A site where aromatic and aliphatic side chains sit beside charged ones poses a chemical problem: a binder must cover the greasy surface without stranding polar groups away from water. The target here is a peptidylprolyl isomerase from Didymella, and the binder is a helical, 64-residue minibinder. All structures and outcomes are computed, not measured.

Target sequence: MATITKTILDVGDKTQHVCKYDEVALEYTGWVKDEKQPDGKGAQFDTSIGRGDSVIVIGSTHALPGQSLISNARSGWDIGVLGEYTPANSSEKVGPMALNERARFEFPPLYGFGRKGLPGLVPENATLIYEMKLKKIGPQKAP

Starting binder, the first running best: SIEELIERIEEALKDFSPKKRTAALNLIREMGNFSKEERLEYVDDYEAVMPDLFREVRRVVESQ

Predicted starting complex, target first:
């Protein structure tokens, strides 16, 4: 949690923030972090561009008892979007994303694909860079 | 059977890129001896970071 970074790229509407279990629409692109790149963006492994926004219920990541550190109950997405943490690149806690906020996140392997990665697409122990925009805050769903 | 599961997942992922589809299918093949519950535990981890692809995978695995 302390190793996640966040950089706000567009502020959005600070009068409207996501809450846990809201159904949200997210526009996103994800890259493997590569420090050889000026912006750190290595190979792109996923994007919602061209397919339409990803609709998810934020804060609802499935967690089963006995999961390894890799299978933490909280995904990087849930943590990054809801806030409630102090990013590694800040001395202050961040709050939940605002409507139309766009942010860049760095998720260490623990909050990404872990030690194994996803062979053929994401290497082992990859730090991920995501850029996400909170496009819509829909109704809250029961857990 | 694992072979029936693989066929159903491949069809469900037909609109995804070949690279993503192959990665997902290979992951499921590695779970050939897993119970349905064990497969779902792994899929949940990947869905947390690639939600669109692995939501489709989970939907198929759940229907077994």
């Amino acid at each position: 949690m302390a190793t996640i970074t966040k950089t706000i790229l567009d502020v959005g509407d600070k009068t409207q923030h996501v809450c846990k279990y809201d159904e949200v629409a997210l526009e996103y692109t994800g890259w493997v972090k590569d420090e050889k790149q000026p912006d750190g963006k290595g190979a792109q492994f996923d994007t919602s561009i061209g397919r339409g926004d990803s609709v998810i219920v934020i804060g609802s990541t499935h967690a089963l008892p006995g999961q390894s550190l890799i299978s933490n109950a909280r995904s990087g997405w849930d943590i990054g979007v809801l806030g409630e943490y102090t990013p590694a690149n800040s001395s202050e806690k961040v709050g939940p994303m605002a409507l139309n906020e766009r942010a860049r996140f760095e998720f260490p392997p623990l909050y990404g694909f872990g030690r194994k990665g996803l062979p053929g697409l994401v290497p082992e122990n990859a730090t991920l860079i995501y850029e996400m925009k909170l496009k819509k805050i829909g109704p809250q769903k029961a857990p | 059977s694992i072979e029936e599961l693989i066929e159903r997942i491949e069809e469900a992922l037909k609109d995804f890129s070949p690279k993503k589809r192959t990665a997902a299918l290979n992951l499921i093949r590695e779970m050939g001896n897993f119970s349905k519950e064990e497969r779902l535990e792994y899929v949940d981890d990947y869905e947390a970071v690639m939600p669109d692809l692995f939501r489709e995978v989970r939907r198929v695995v759940e229907s077994q």

## Variant 1

The binder's loop residue F16 grazes target R51, and its D45, in helix 3, grazes target I70 and S71. With F to M at position 16 and D to T at position 45, does binding go up, go down or stay flat?

Prediction: Down, by a lot. T45 packs against target I70, while M16 finds no lasting partner. Such light contacts do not explain so large a drop.

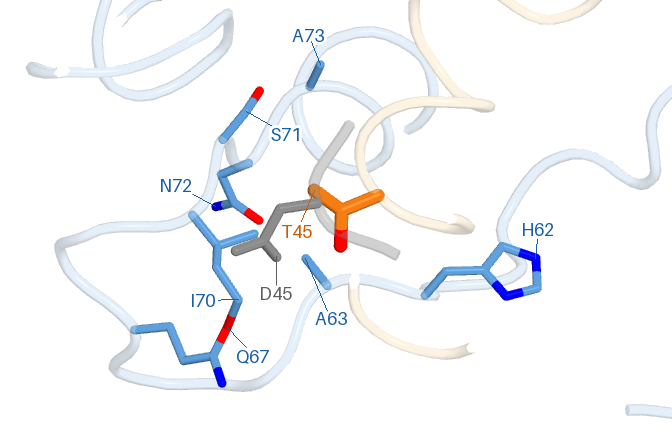
D to T at position 45 near target I70 and S71, with the old side chain gray, the new one orange and target residues blue. Dashes in these pictures mark polar contacts in a single prediction; some don't hold up in repeat predictions, and the text doesn't count them.

## Variant 2

Binder K20, in helix 2, forms a salt bridge with target D46 but lies near the positive target R51; binder L53, in helix 4, has no steady contact. Could K to A at position 20 with L to M at position 53 weaken the interaction?

Prediction: Unlikely; it should strengthen it, and this becomes the running best. A20 rests against target L121, while M53 stays unengaged. Binder D15 now meets target R51, and binder A48 and D52 gain hydrogen bonds to target S75 and Y28. Relief of charge repulsion may outweigh the lost salt bridge, though neither replacement is tested alone.

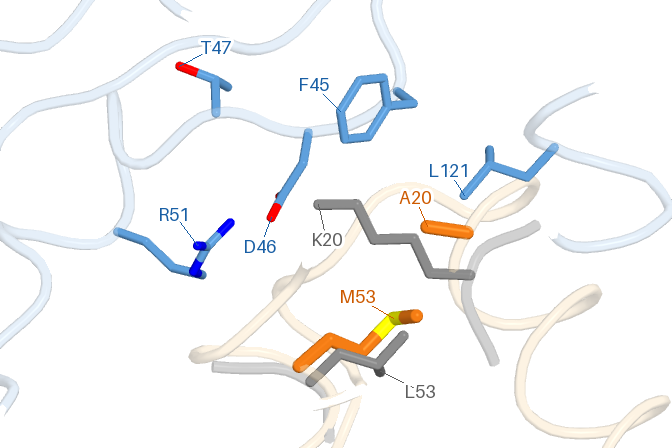
K to A at position 20 and L to M at position 53, with target D46, R51 and L121.

## Variant 3

Binder F16, K19, A23 and D45 lie against target R51, L121, L118 and I70, respectively. Do F to L at position 16, K to R at 19, A to Y at 23 and D to N at 45 cost any binding?

Prediction: Yes, a great deal. No reliable bound structure emerges. Tyrosine may be too large for alanine's place, but any of the four could contribute.

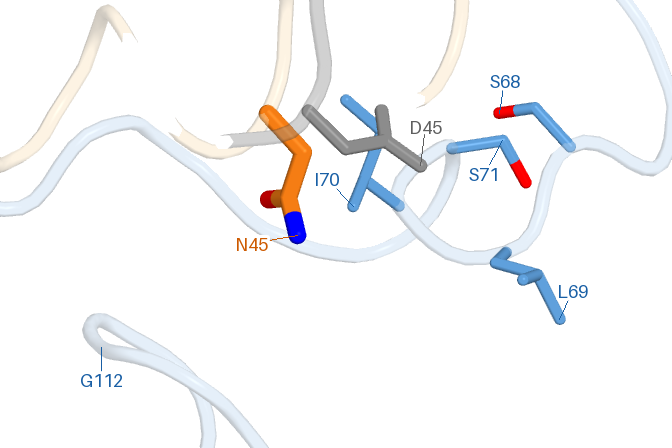
D to N at position 45, near target L69 and I70.

## Variant 4

Binder F16 touches target R51, binder Y42 and D45 meet the target's L69–I70 stretch, and binder P51, starting helix 4, sits against target W77. Is affinity gained or lost with F to I at position 16, Y to H at 42, D to V at 45 and P to D at 51?

Prediction: Much is lost. The binder cannot be placed with confidence. A charge beside the tryptophan ring is one plausible cause among several.

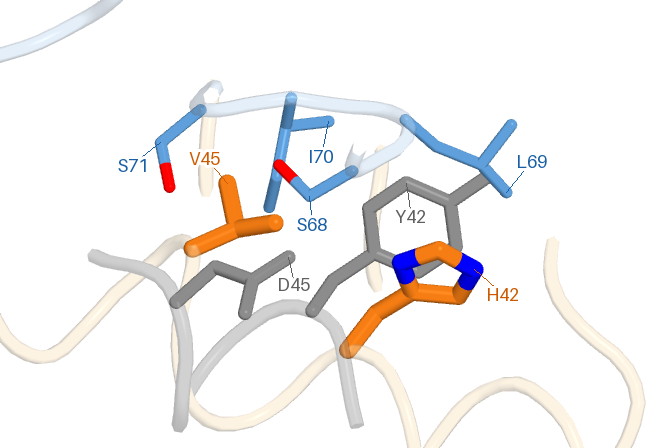
D to V at position 45 and Y to H at 42, overlaid on the running best's pose near target L69 and I70.

## Variant 5

Binder D52, in helix 4, hydrogen-bonds to target Y28 and S54 and pairs with target R51. Say we introduce D to Y at position 52: gain, loss or no real change?

Prediction: Loss. Y52 packs against target Y28 and R51 without those polar bonds, and binder D15 and A48 lose packing. The bulky ring probably fits poorly enough to shift its neighbors.

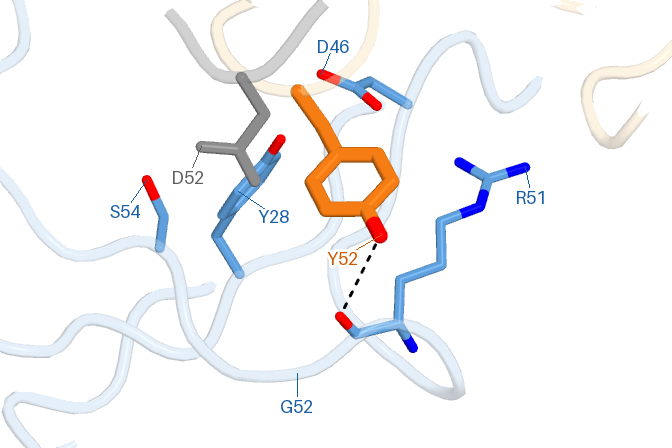
D to Y at position 52, with target Y28, R51 and S54.

## Variant 6

Binder D45 touches target I70, and the binder's loop residue M50 nestles among target F45, D46, F113 and L121. With D to E at position 45 and M to N at position 50, is binding up, down or flat?

Prediction: Sharply down. E45 adds a hydrogen bond to target S68, while N50 keeps only a hydrogen bond to target D46. The likelier cause is that a short, polar amide leaves methionine's greasy pocket unfilled.

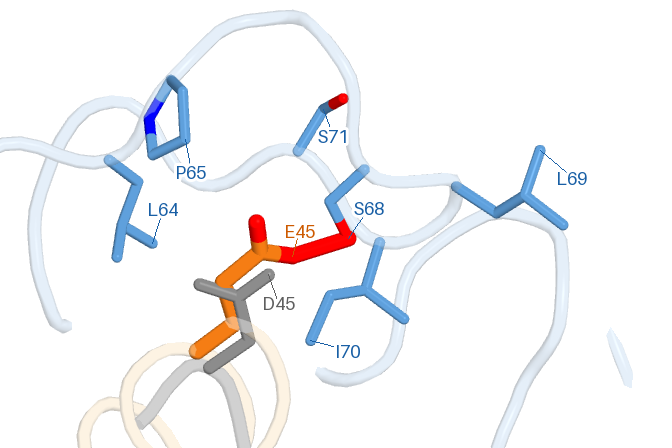
D to E at position 45, beside target S68 and I70.

## Variant 7

In helix 2, binder K19 lies against target L121 and binder A23 against target L118. Could K to N at position 19 with A to G at position 23 weaken binding?

Prediction: Yes, it likely does. Both new residues only brush the target, and binder A20 and M50 lose target L121, although binder N26 and L27 reach target P119. Shorter side chains probably cover these leucines less well, and glycine may loosen the helix.

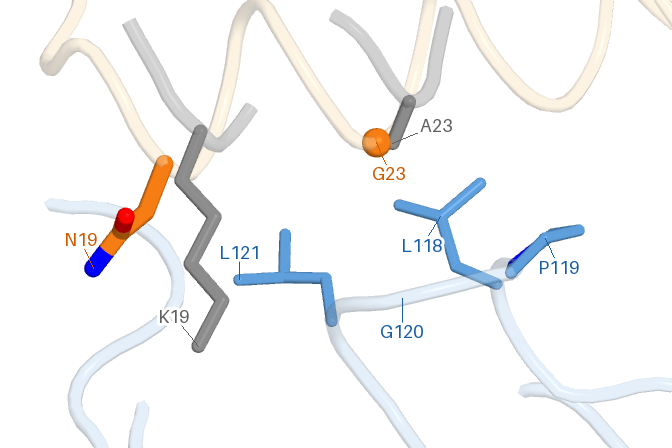
A to G at position 23 and K to N at 19, with target L118, P119 and L121.

## Variant 8

Binder M50 occupies the pocket of target F45, D46, F113 and L121. Does M to K at position 50 cost anything?

Prediction: Yes, binding falls steeply. No dependable complex is modelled. Lysine has similar reach, but burying its charge among nonpolar groups is probably costly even with target D46 nearby. As a lone replacement, it shows that this position matters.

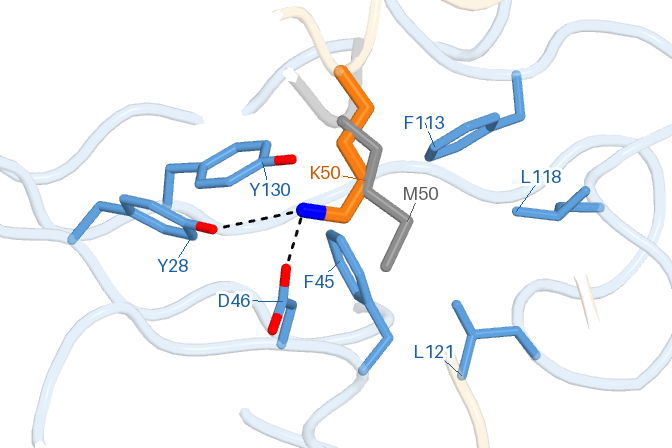
M to K at position 50, among target F45, D46, F113 and L121.

## Variant 9

Binder A48, ending helix 3, touches target S75 and makes a backbone hydrogen bond to it. Does A to R at position 48 lose or gain affinity?

Prediction: It gains, becoming the running best. R48 keeps both interactions and reaches target A63, while binder D45 adds contacts with target S68 and L69. No salt bridge appears, so the long side chain probably helps by covering more surface.

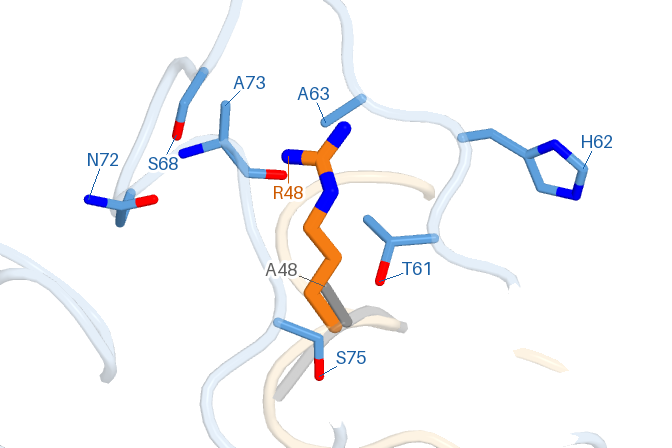
A to R at position 48, with target A63 and S75.

## Variant 10

The binder's loop residue V49 packs against target G112 and F113, with a backbone hydrogen bond to target Y130. Say we make V to P at position 49: gain, loss or no real change?

Prediction: No real change, so valine stays. P49 preserves those interactions, though binder D45 and Y46 lose some contact around target I70. Proline, also compact and nonpolar, seems an even substitute.

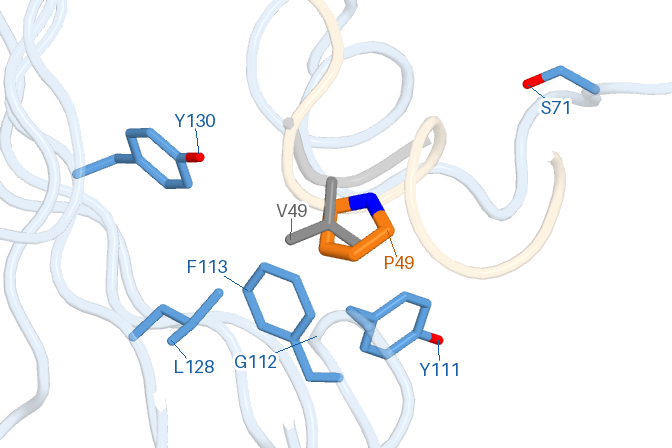
V to P at position 49, with target G112, F113 and Y130.

## Variant 11

Binder Y46, in helix 3, contacts target I70, F113 and L118 and hydrogen-bonds to the backbone of target G117. Does Y to R at position 46 send binding up, down or nowhere?

Prediction: Down. Of those partners, R46 retains only F113, and binder K19, Y42 and D45 also lose contacts. A flexible, charged chain apparently cannot replace a ring that covers hydrophobic surface while positioning a hydroxyl.

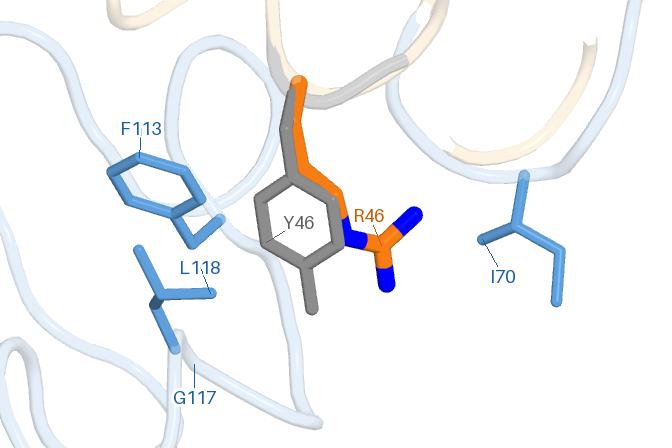
Y to R at position 46, with target I70, F113, G117 and L118.

## Variant 12

Binder D52 makes its polar bonds to target Y28, R51 and S54. Could D to L at position 52 weaken the interaction?

Prediction: Unlikely; it should stay similar, and aspartate is retained. L52 packs against all three plus target S48, and binder P51 gains target Y28 and S54. Packing seems to repay the lost bonds, suggesting that tyrosine's trouble here is more shape than missing charge.

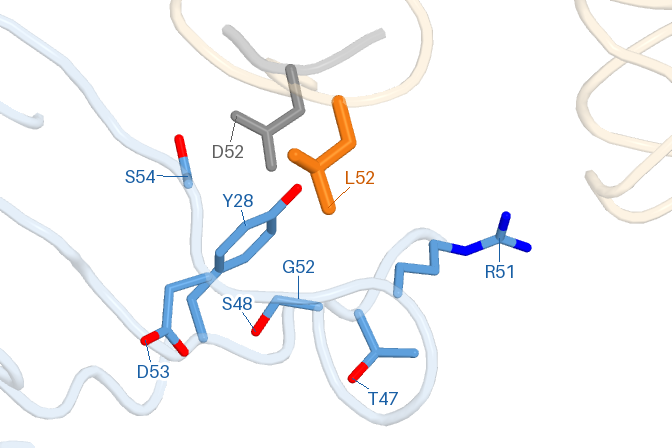
D to L at position 52, with target Y28, S48, R51 and S54.

## Variant 13

In the binder's first loop, K14 has no steady partner and D15 touches target R51. Binder D45 binds along target S68–I70, and binder V49 meets target G112, F113 and Y130. Is there a cost to K to T at position 14, D to G at 15, D to E at 45 and V to P at 49?

Prediction: No cost; binding holds, and the running best stands. T14 stays free, G15 skims target R51, E45 hydrogen-bonds to target Q67, and P49 keeps valine's partners. Binder Y42 and Y46 lose their contacts with target L69, I70 and G117, which may therefore be dispensable.

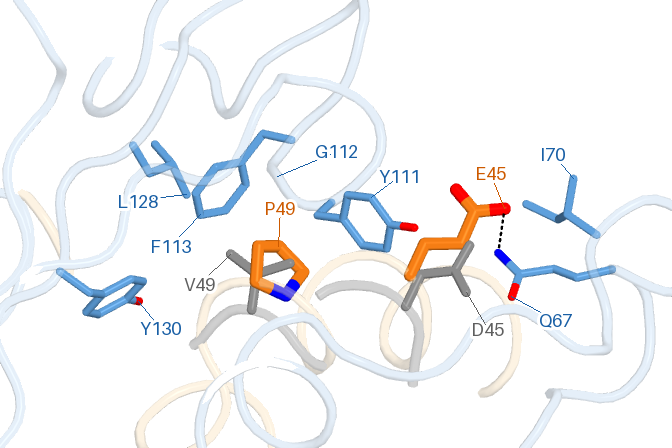
V to P at position 49 and D to E at 45, with target Q67, F113 and Y130.

## Variant 14

Binder E41, in helix 3, grazes target L69, which binder Y42 packs against. Binder V49 sits against target G112 and F113, and binder P51 against target W77. Do E to V at position 41, Y to I at 42, V to Y at 49 and P to V at 51 gain or lose affinity?

Prediction: They lose heavily. No convincing binding arrangement is found. Crowding at 49 or losing proline's shape at 51 could be responsible, but neither is isolated.

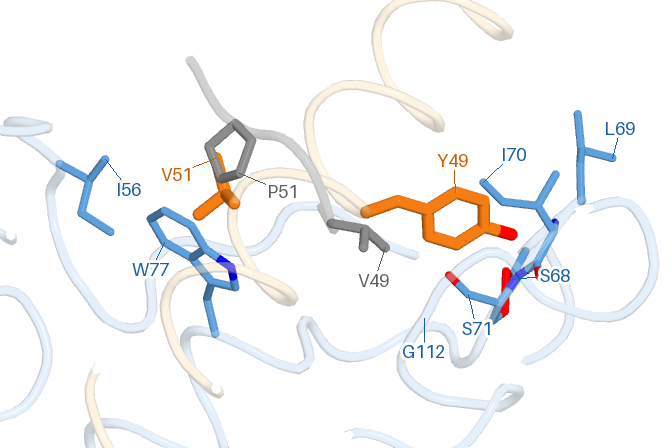
V to Y at position 49 and P to V at 51, overlaid on the running best's pose near target W77 and G112.

## Variant 15

Binder A23 and F54, the latter in helix 4, both meet target L118; binder E41 and Y42 lie by target L69. Say we combine A to L at position 23, E to M at 41, Y to I at 42 and F to M at 54: gain, loss or no real change?

Prediction: A large loss. The modelled placement is again unreliable. Changing both residues beside target L118 may spoil a close fit, though the other replacements cannot be excluded.

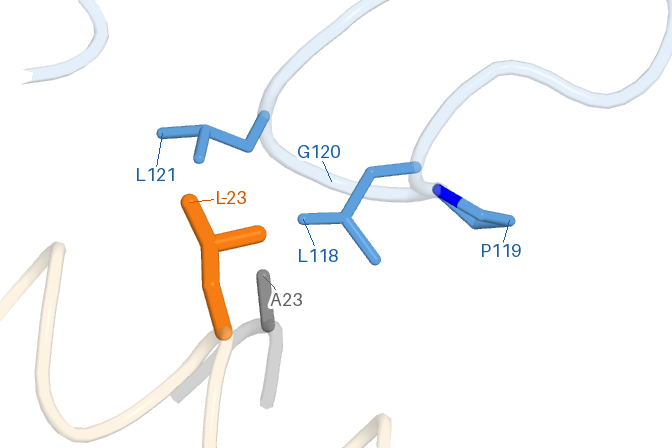
A to L at position 23, overlaid on the running best's pose beside target L118 and L121.

## Variant 16

Binder E41 makes only glancing contact with target L69. With E to L at position 41, is binding up, down or flat?

Prediction: Flat, so glutamate remains. L41 merely brushes target Q67 and L69, probably too distant for its hydrophobicity to count.

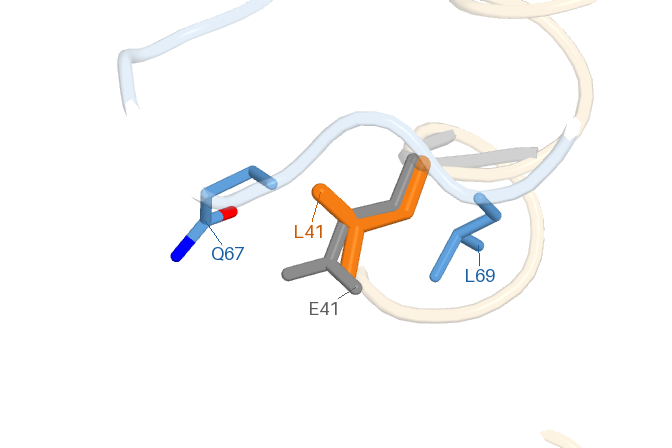
E to L at position 41, near target Q67 and L69.

## Variant 17

Binder R8, in helix 1, has no steady target contact. Binder Y42 and D45 engage target S68–I70, and binder V49 meets target G112, F113 and Y130. Could R to P at position 8, Y to V at 42, D to E at 45 and V to P at 49 weaken binding?

Prediction: Unlikely; they should strengthen it, giving a new running best. P49 keeps valine's interactions, P8, V42 and E45 have no lasting partners, and binder Y46 leaves target I70. The contacts do not explain the gain, and no single replacement can be credited.

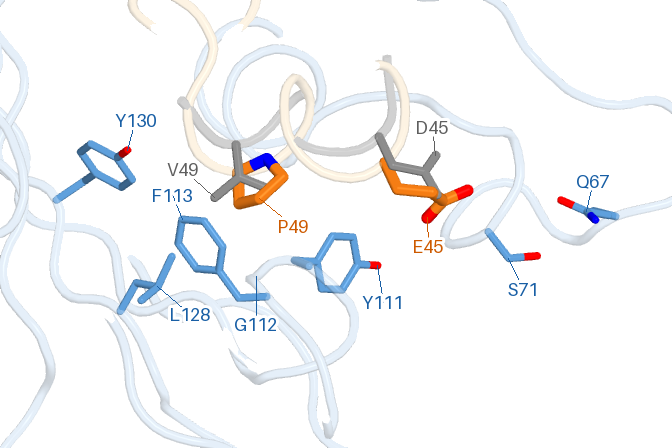
V to P at position 49 and D to E at 45, with target Q67, G112, F113 and Y130.

## What this target wants

The overall best is variant 17, which also carries the replacements from variants 2 and 9. Its interface is modelled with confidence, and it is predicted to bind far better than the start.

Final binder: SIEELIEPIEEALKDFSPKARTAALNLIREMGNFSKEERLEVVDEYERPMPDMFREVRRVVESQ

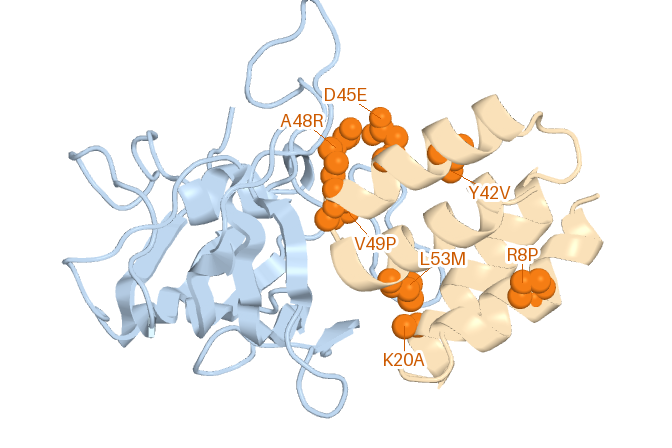
The whole final complex, with the target pale blue, the binder pale orange and side chains that differ from the start as orange spheres.

The predictions favor a hydrophobic center: binder M50 among target F45, F113 and L121, and binder Y46 across target F113 and L118. They favor compact valine or proline at binder position 49, with its backbone bond to target Y130, and arginine over alanine at 48, beside target S75. Binder position 52 accepts aspartate for polar bonds or leucine for packing.

Evidence from combined replacements is less certain. It supports keeping binder F16 by target R51, binder P51 against target W77, and binder K19, A20, A23 and F54 around target L118 and L121. Contacts with target S68–I70 appear optional.

The predictions argue against lysine and probably asparagine at binder position 50, arginine at 46 and tyrosine at 52. More tentatively, they disfavor a positive charge at 20 and either shrinking or enlarging the alanine at 23.